# Mutating a nanobody against a bacterial TPR protein

The target is a bacterial tetratricopeptide repeat (TPR) protein: MVTHSSPILTTGTEKEQGDTHGRVDHGSLGTSLHFLGSCLWSVGKYDEARPWFERAVTEAEQGDTHGRVDHGSLKSSLRTLAVCYRRLGRLDDTMKLEERISRI

The starting nanobody, numbered sequentially along its chain: QVQLQESGGGLVQPGGSLRLSCAASGSIFDVHNVGWYRQTPGNQRELVATIIDFGFKVYADSLKGRFTISRENAENTVYLQMNSLKPEDTAIYYCKYGLITPDYDFEDYWGQGTQVTVSS

Predicted starting complex, target first:
């Protein structure tokens, strides 16, 4: 199991905004968090997977070191989170994500 | 409707190789995961290897290093390359597609299985 202490988190406390060398790649972090959720998903642990997918979406929205958002990856993460909410019986949350996905 | 076609099984000697394939056809919205499971008599199906979102690959620990899963997205086909086969790998191998539906439900589709027999 990959933890939050992985190397991808080493840049999360950069001191200055606007310095390209200090910027966090939130897209890569989002992908790693999505992987953690997917491991739990694969064994049917949807409730345990949910917070990882939620964080994955939050990170993916912030984009790479230049603020560029990979909309394909974001959409995939949102679809997976929507299914996760549906499996947990959280239909209102599922509907909110469906609406959001339709606008991307 | 989604239909799966498995192939590539058979009889092989220890140390040999086989490549399994599984092609999916039909109305496919979004493939969340696709992989291979195996089953021996008297036991439950067990995971062999799966590919999930973003191309992440997960393998059963006992098979690590001998089997490689890969996927051809254009044809919705998943492969399992099986090297250094041992008699304990004898089983029925099943492919499975885990699909997200357009209404954000989830459905599993299973192949009919292909026999792999490793004998000396």
């Amino acid at each position: 199991m990959v933890t939050h202490s992985s190397p991808i988190l080493t840049t999360g406390t950069e001191k200055e905004q606007g310095d390209t060398h200090g910027r966090v790649d939130h897209g890569s972090l989002g992908t790693s968090l999505h992987f953690l959720g997917s491991c739990l998903w694969s064994v049917g642990k949807y409730d345990e997977a949910r917070p990882w997918f939620e964080r994955a979406v939050t990170e993916a929205e912030q984009g790479d070191t230049h603020g560029r958002v990979d909309h394909g990856s974001l959409k995939s993460s949102l679809r997976t989170l929507a299914v996760c909410y549906r499996r947990l019986g959280r239909l209102d949350d599922t509907m909110k994500l469906e609406e959001r996905i339709s606008r991307i | 409707q989604v239909q799966l076609q498995e192939s590539g099984g058979g009889l092989v000697q220890p140390g040999g190789s086989l490549r399994l394939s599984c092609a999916a056809s039909g109305s496919i919205f979004d493939v969340h995961n696709v992989g291979w499971y195996r089953q021996t008599p008297g036991n439950q199906r067990e995971l062999v290897a799966t590919i999930i979102d973003f191309g992440f690959k997960v393998y059963a620990d006992s098979l690590k290093g001998r089997f490689t899963i890969s996927r051809e997205n254009a044809e919705n086909t998943v492969y399992l390359q099986m090297n250094s086969l041992k008699p304990e790998d004898t089983a029925i191998y099943y492919c499975k597609y885990g699909l997200i539906t357009p209404d954000y439900d989830f459905e599993d589709y299973w192949g009919q299985g292909t026999q792999v027999t490793v004998s000396s």

All structures and binding effects here are model predictions, so experiments might show something different.

## Round 1: Y104→L

Problem: What happens when CDR3 trades a tyrosine for a smaller leucine?

Solution: Predicted affinity decreases. Y104 lies against target R79, A82, E98 and I101, whereas the mutant cannot be placed reliably. In this setting leucine may cover too little of that patch. The starting design remains the parent.

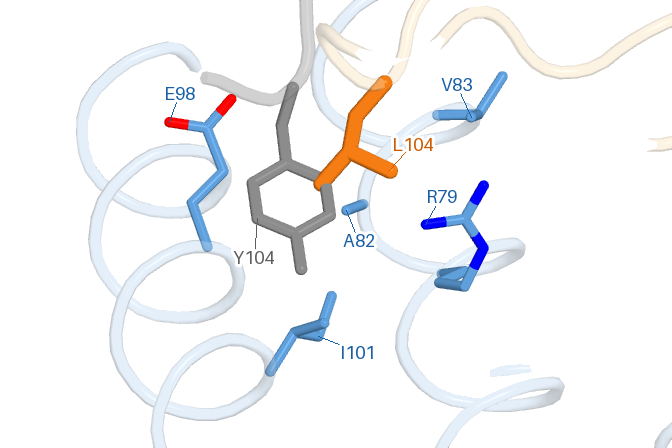
Y104→L near target R79, A82, E98 and I101, with the old side chain gray, the new one orange and target residues blue. Each close-up shows one of several predicted models, with close polar atoms joined by dashes; the description keeps to bonds found in a majority of the models.

## Round 2: F29→Y, F54→L, F56→Y, Y104→H

Problem: How does the nanobody fare with four aromatic residues replaced across its three CDRs?

Solution: It scores far below the parent, with no dependable binding mode. In the parent, F54 rests on target H34, S73 and S76, and F56 on T31 and F35, while F29 only grazes R79. With Y104's patch altered too, no single mutation can be blamed.

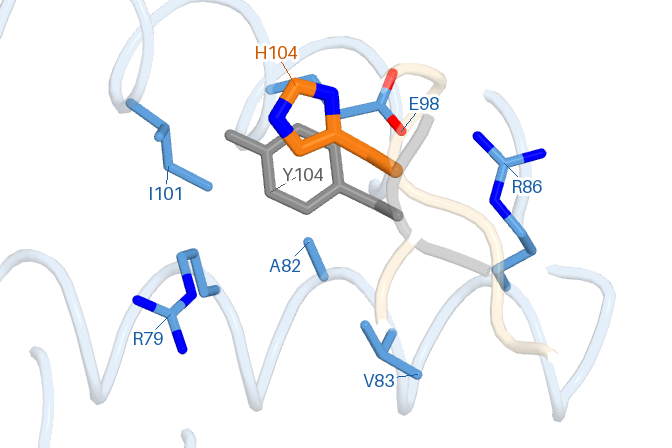
Y104→H beside target R79, A82, E98 and I101.

## Round 3: F106→T

Problem: Does a small, polar threonine in CDR3 change anything?

Solution: Computed binding stays about level, and the parent is kept. F106 leans on target W41 and makes a backbone hydrogen bond to R87; T106 merely brushes V83. The nanobody shifts, and its H32 stops packing against W41. These losses leave the even result unexplained.

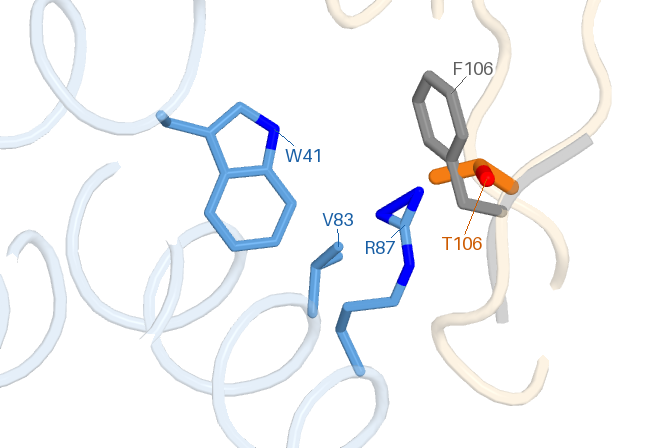
F106→T with target W41, V83 and R87.

## Round 4: F56→R

Problem: What does a positive charge do at this CDR2 position?

Solution: Predicted affinity decreases sharply. F56 covers target T31 and F35, but the arginine variant has no convincing placement. A flexible, charged side chain probably substitutes poorly for a flat ring on this largely nonpolar surface.

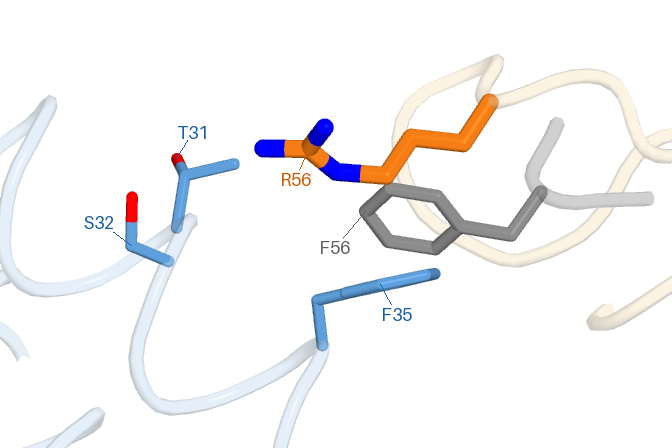
F56→R near target T31, S32 and F35.

## Round 5: H32→L, V58→M, Y104→L

Problem: What if each CDR receives an aliphatic side chain?

Solution: The combination is computed to be unfavorable, and its position on the target is uncertain. In the parent, H32 packs against and hydrogen-bonds to target W41, while V58 has no lasting contact. Y104→L is unfavorable alone and could account for the result.

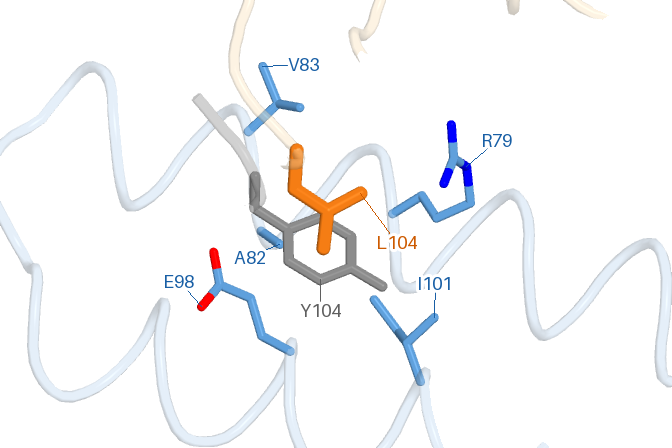
Y104→L among target R79, A82, V83, E98 and I101.

## Round 6: H32→Y, D103→F, D105→Y

Problem: How do three new aromatic rings in CDR1 and CDR3 affect the design?

Solution: Computed binding goes down steeply, leaving no trustworthy pose. The mutations replace the histidine at target W41 and two acids near target R86, where D105 forms a salt bridge and D103 makes glancing contact. Their effects cannot be separated.

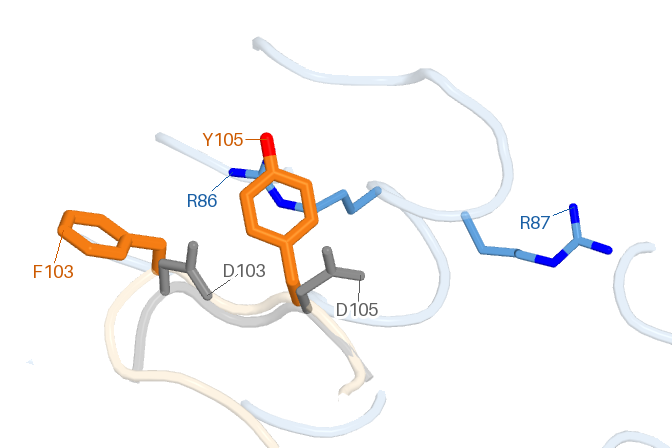
D105→Y and D103→F beside target R86 and R87.

## Round 7: D53→N

Problem: Does it matter if a CDR2 aspartate becomes its neutral amide?

Solution: The mutant scores below the parent. D53 hydrogen-bonds to target H34 and T80, while the asparagine variant finds no reliable fit. At this short length, an amide may be less able to satisfy both partners.

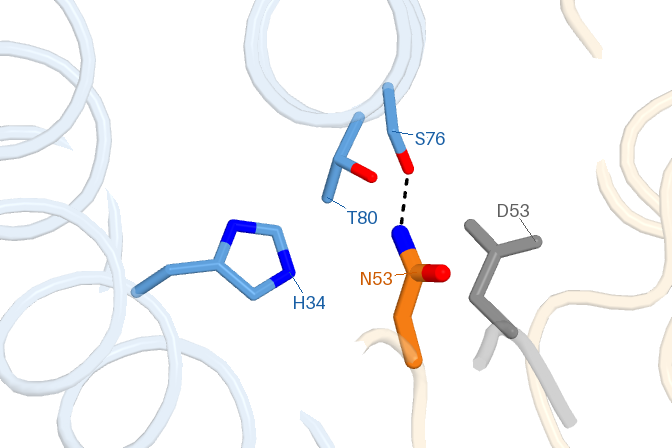
D53→N with target H34, S76 and T80.

## Round 8: I52→L, V58→M, Y104→L, D105→Y

Problem: What comes of changing two residues each in CDR2 and CDR3?

Solution: Predicted affinity increases, and this variant becomes the parent. L52 retains target F35 and S38 and adds C39, which M58 also reaches. L104 lets go of A82 but makes a backbone hydrogen bond to R86. Y105 still packs against R86, with a hydrogen bond replacing the salt bridge.

The pose shifts, giving the nanobody's I100 and T101 backbone hydrogen bonds to target R79 and costing F106 its bond to R87. Three of these mutations also appear in lower-scoring variants, so their value seems to depend on their company.

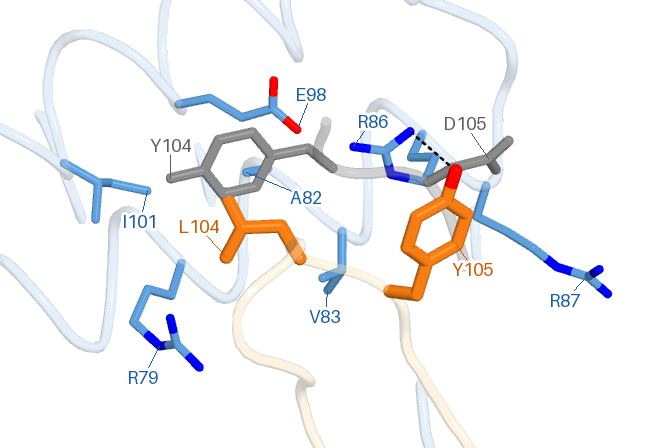
Y104→L and D105→Y near target R79, R86, E98 and I101.

## Round 9: L52→F, F54→Y, P102→T, F106→L

Problem: What follows from enlarging two CDR2 residues while altering two in CDR3?

Solution: The set is computed to be strongly unfavorable, with no credible pose. The parent's L52 fits against target F35, S38 and C39, and F54 against T31, H34, S73 and S76, so added bulk may crowd them. F106's packing on W41 and V83 and P102's light touch on R79 are also at stake.

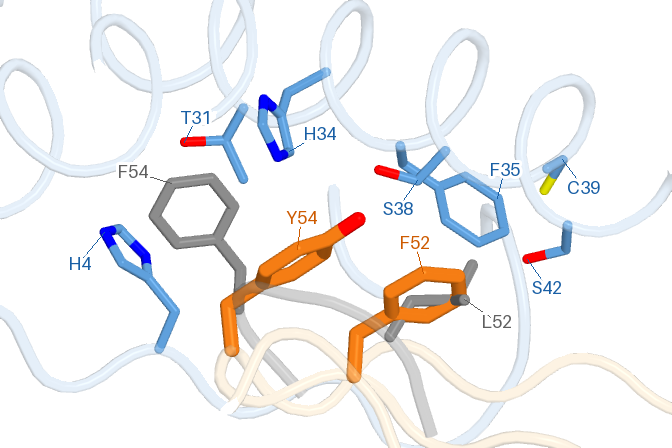
F54→Y and L52→F overlaid on the parent's pose, near target H34, F35, S38 and C39.

## Round 10: H32→L

Problem: What does this CDR1 leucine do on its own?

Solution: Predicted affinity is essentially unchanged, so the parent stays. H32 now rests on target T80, whereas L32 rests on W41. One packing contact apparently compensates for the other.

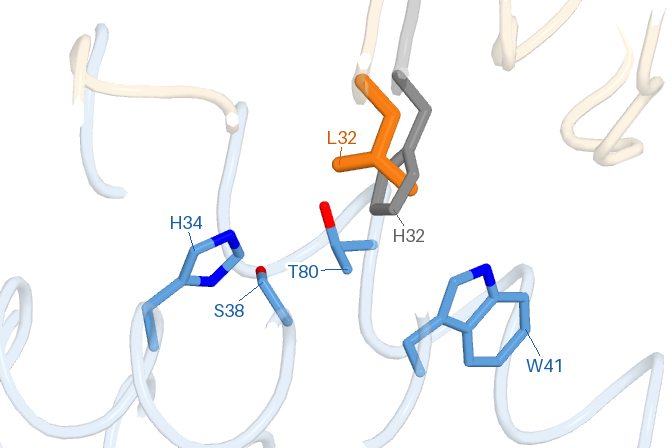
H32→L with target W41 and T80.

## Round 11: D30→R, F56→I, M58→Y, Y105→E

Problem: How does the design respond to two charge changes and two reshaped hydrophobic residues?

Solution: It scores far below the parent and cannot be positioned with confidence. D30→R turns a salt-bridge partner of target R79 into a like charge, which plausibly repels it. The other mutations replace side chains that pack against target T31, F35, C39 and R86, so the cause is not isolated.

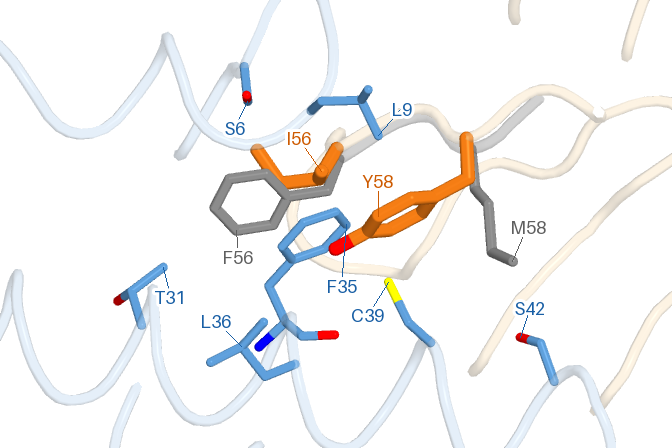
F56→I and M58→Y overlaid on the parent's pose, near target T31, F35 and C39.

## Round 12: D53→E

Problem: What difference does one more methylene make to this CDR2 acid?

Solution: Computed binding goes up, and E53 is carried forward. In the parent, D53 packs against and hydrogen-bonds to target H34 but no longer bonds to T80. Glutamate holds H34 and restores the T80 bond, suggesting that reach matters here.

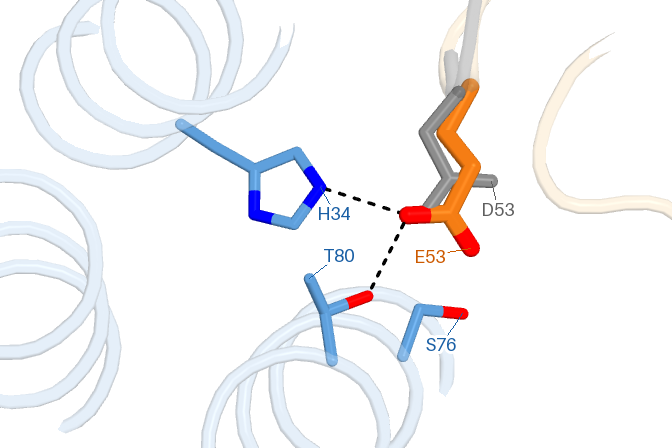
D53→E beside target H34, S76 and T80.

## Round 13: L52→P

Problem: What is the effect of a proline in CDR2?

Solution: Predicted affinity decreases greatly, and no clear binding mode emerges. Proline probably cannot fill leucine's place against target F35, S38 and C39, and its ring may also distort the backbone.

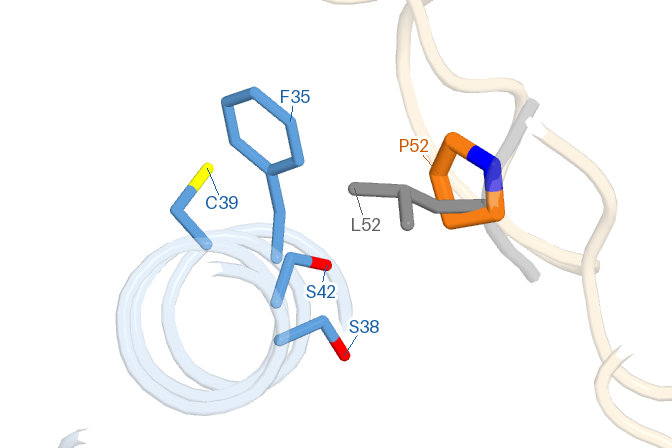
L52→P overlaid on the parent's pose, near target F35, S38 and C39.

## Round 14: L52→T

Problem: How does threonine behave at the same position?

Solution: It is computed to be highly unfavorable, again without a reliable pose. Threonine lacks proline's backbone constraint, so the shared problem is likely too little nonpolar bulk against target F35 and C39.

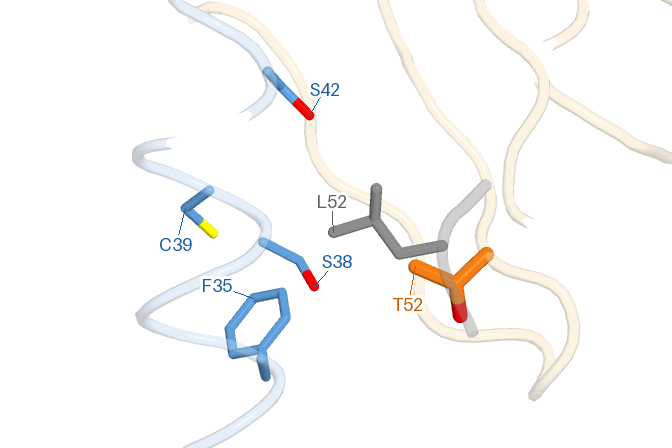
L52→T overlaid on the parent's pose, near target F35, S38 and C39.

## Round 15: F29→S, H32→L, E53→R

Problem: What happens when two CDR1 mutations accompany a charge reversal in CDR2?

Solution: The variant scores far above the parent and replaces it. R53 keeps the hydrogen bond to target T80, loses the one to H34, and lies along H34 and S76, taking over S76 from the nanobody's F54. L32 spans target W41 and T80. Neither residue at position 29 has a persistent contact.

Position 53 thus seems to need reach and hydrogen bonding more than negative charge, although the gain belongs to all three mutations together.

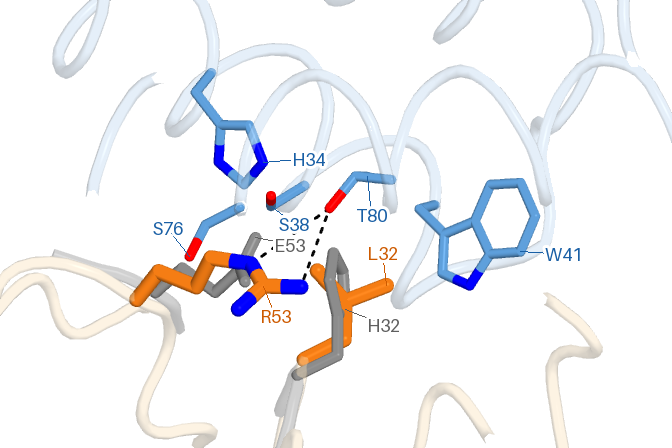
E53→R and H32→L with target H34, W41, S76 and T80, the parent overlaid on the variant's pose.

## Round 16: G98→A, T101→I, Y105→E

Problem: How do two more hydrophobic residues and an acid affect CDR3?

Solution: Computed binding goes down sharply. E105 gains a salt bridge to target R86, and the nanobody's D103 adds a backbone bond there. However, positions 100 and 101 both lose their backbone hydrogen bonds to target R79, I100 leaves T80, and L104 trades target I101 for A82. Position 98 stays out of contact. Loosening the hold on R79 may outweigh the new ion pair.

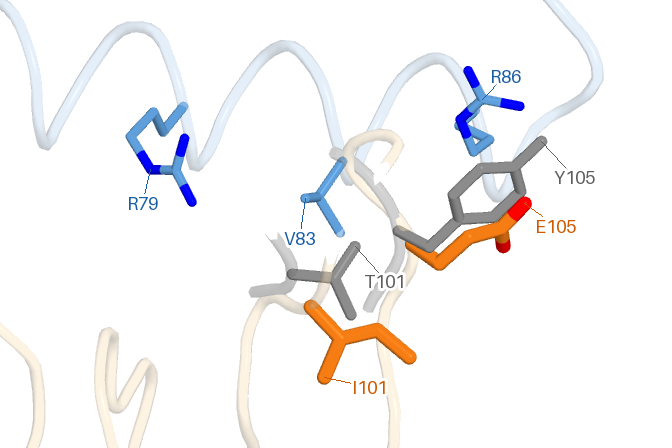
Y105→E and T101→I near target R79, V83 and R86.

## Round 17: T50→Q, R53→Y, F54→Q, T101→D

Problem: What results from three mutations in CDR2 and an acid in CDR3?

Solution: Predicted affinity decreases markedly, and the pose moves. Y53 touches target T31 and H34 but loses S76 and the T80 hydrogen bond. Q54 keeps only T31, giving up H34, S73 and a backbone bond to K15. D101 still bonds to R79.

Q50 gains a hydrogen bond to target S42 and L52 picks up C39, but the nanobody's Y37, L32 and F56 lose target S42, T80 and T31, respectively. The scattered losses probably dominate.

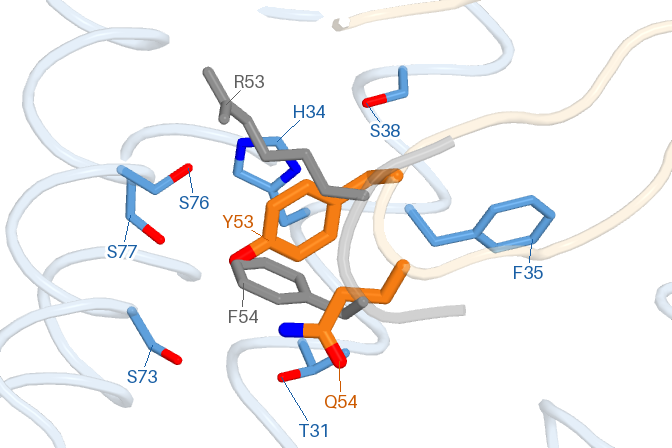
R53→Y and F54→Q beside target T31, H34, S73 and S76.

## Round 18: I100→D

Problem: What does an aspartate do in place of this CDR3 isoleucine?

Solution: The mutant scores far below the parent and has no well-defined placement. I100 nestles against target R79, T80 and V83 while its backbone bonds to R79. Despite the nearby arginine, this site appears to favor nonpolar packing over a partly buried charge.

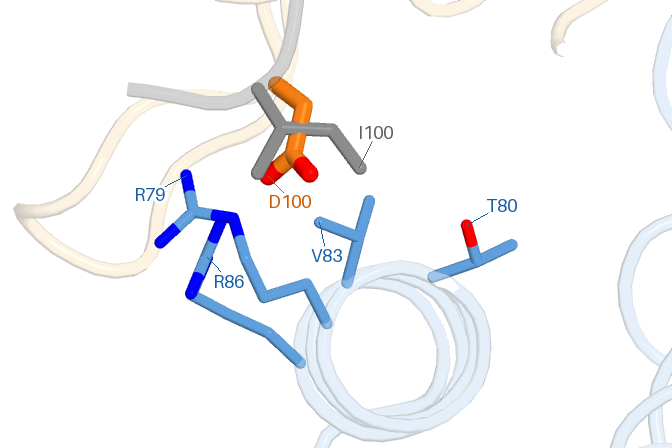
I100→D among target R79, T80, V83 and R86.

## Round 19: T50→D, P102→S, L104→P, Y105→N

Problem: How does the design fare with a CDR2 acid, a relocated CDR3 proline and an asparagine?

Solution: Computed binding goes down heavily, and the pose is uncertain. T50 and P102 only skim target S42 and R79. More is at stake at L104, which contacts target R79, E98 and I101 and bonds to R86 through its backbone, and at Y105, which rests on R86. Proline may reshape this stretch, though no variant tests it alone.

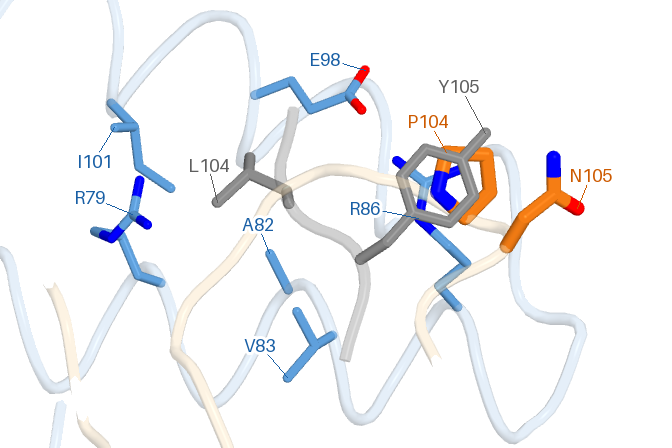
L104→P and Y105→N overlaid on the parent's pose, near target R79, R86, E98 and I101.

## What the target asks of a binder

The best design comes from round 15 and scores far above the start, with a confidently predicted interface. It carries F29→S, H32→L, I52→L, D53→R, V58→M, Y104→L and D105→Y.

Its sequence is: QVQLQESGGGLVQPGGSLRLSCAASGSISDVLNVGWYRQTPGNQRELVATILRFGFKMYADSLKGRFTISRENAENTVYLQMNSLKPEDTAIYYCKYGLITPDLYFEDYWGQGTQVTVSS

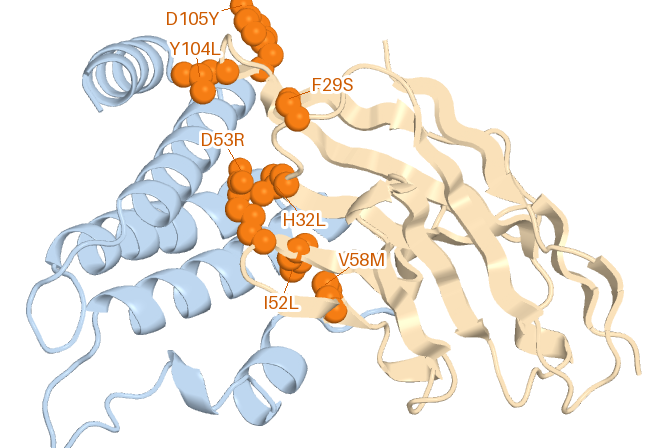
The whole final complex, with the target pale blue, the nanobody pale orange and side chains that differ from the start as orange spheres.

The predictions favor nonpolar CDR2 side chains along the target's helical stretch from T31 to C39: a medium-sized aliphatic residue at 52, phenylalanines at 54 and 56, and methionine at 58. Position 53 suits a long side chain that can hydrogen-bond to target T80, and L32 bridges target T80 and W41.

Around target R79, they favor an acid at 30, a hydrophobic residue at 100, and a CDR3 shape that lets the backbone at 100 and 101 form hydrogen bonds. L104 and Y105 cover target R86, E98 and I101, but are supported only as part of a combination. Position 106 appears more forgiving, at least in the starting design.

The clearest things to avoid are proline or threonine at 52, arginine at 56 and aspartate at 100. The predictions also discourage gaining a salt bridge to target R86 at the expense of the backbone bonds to R79.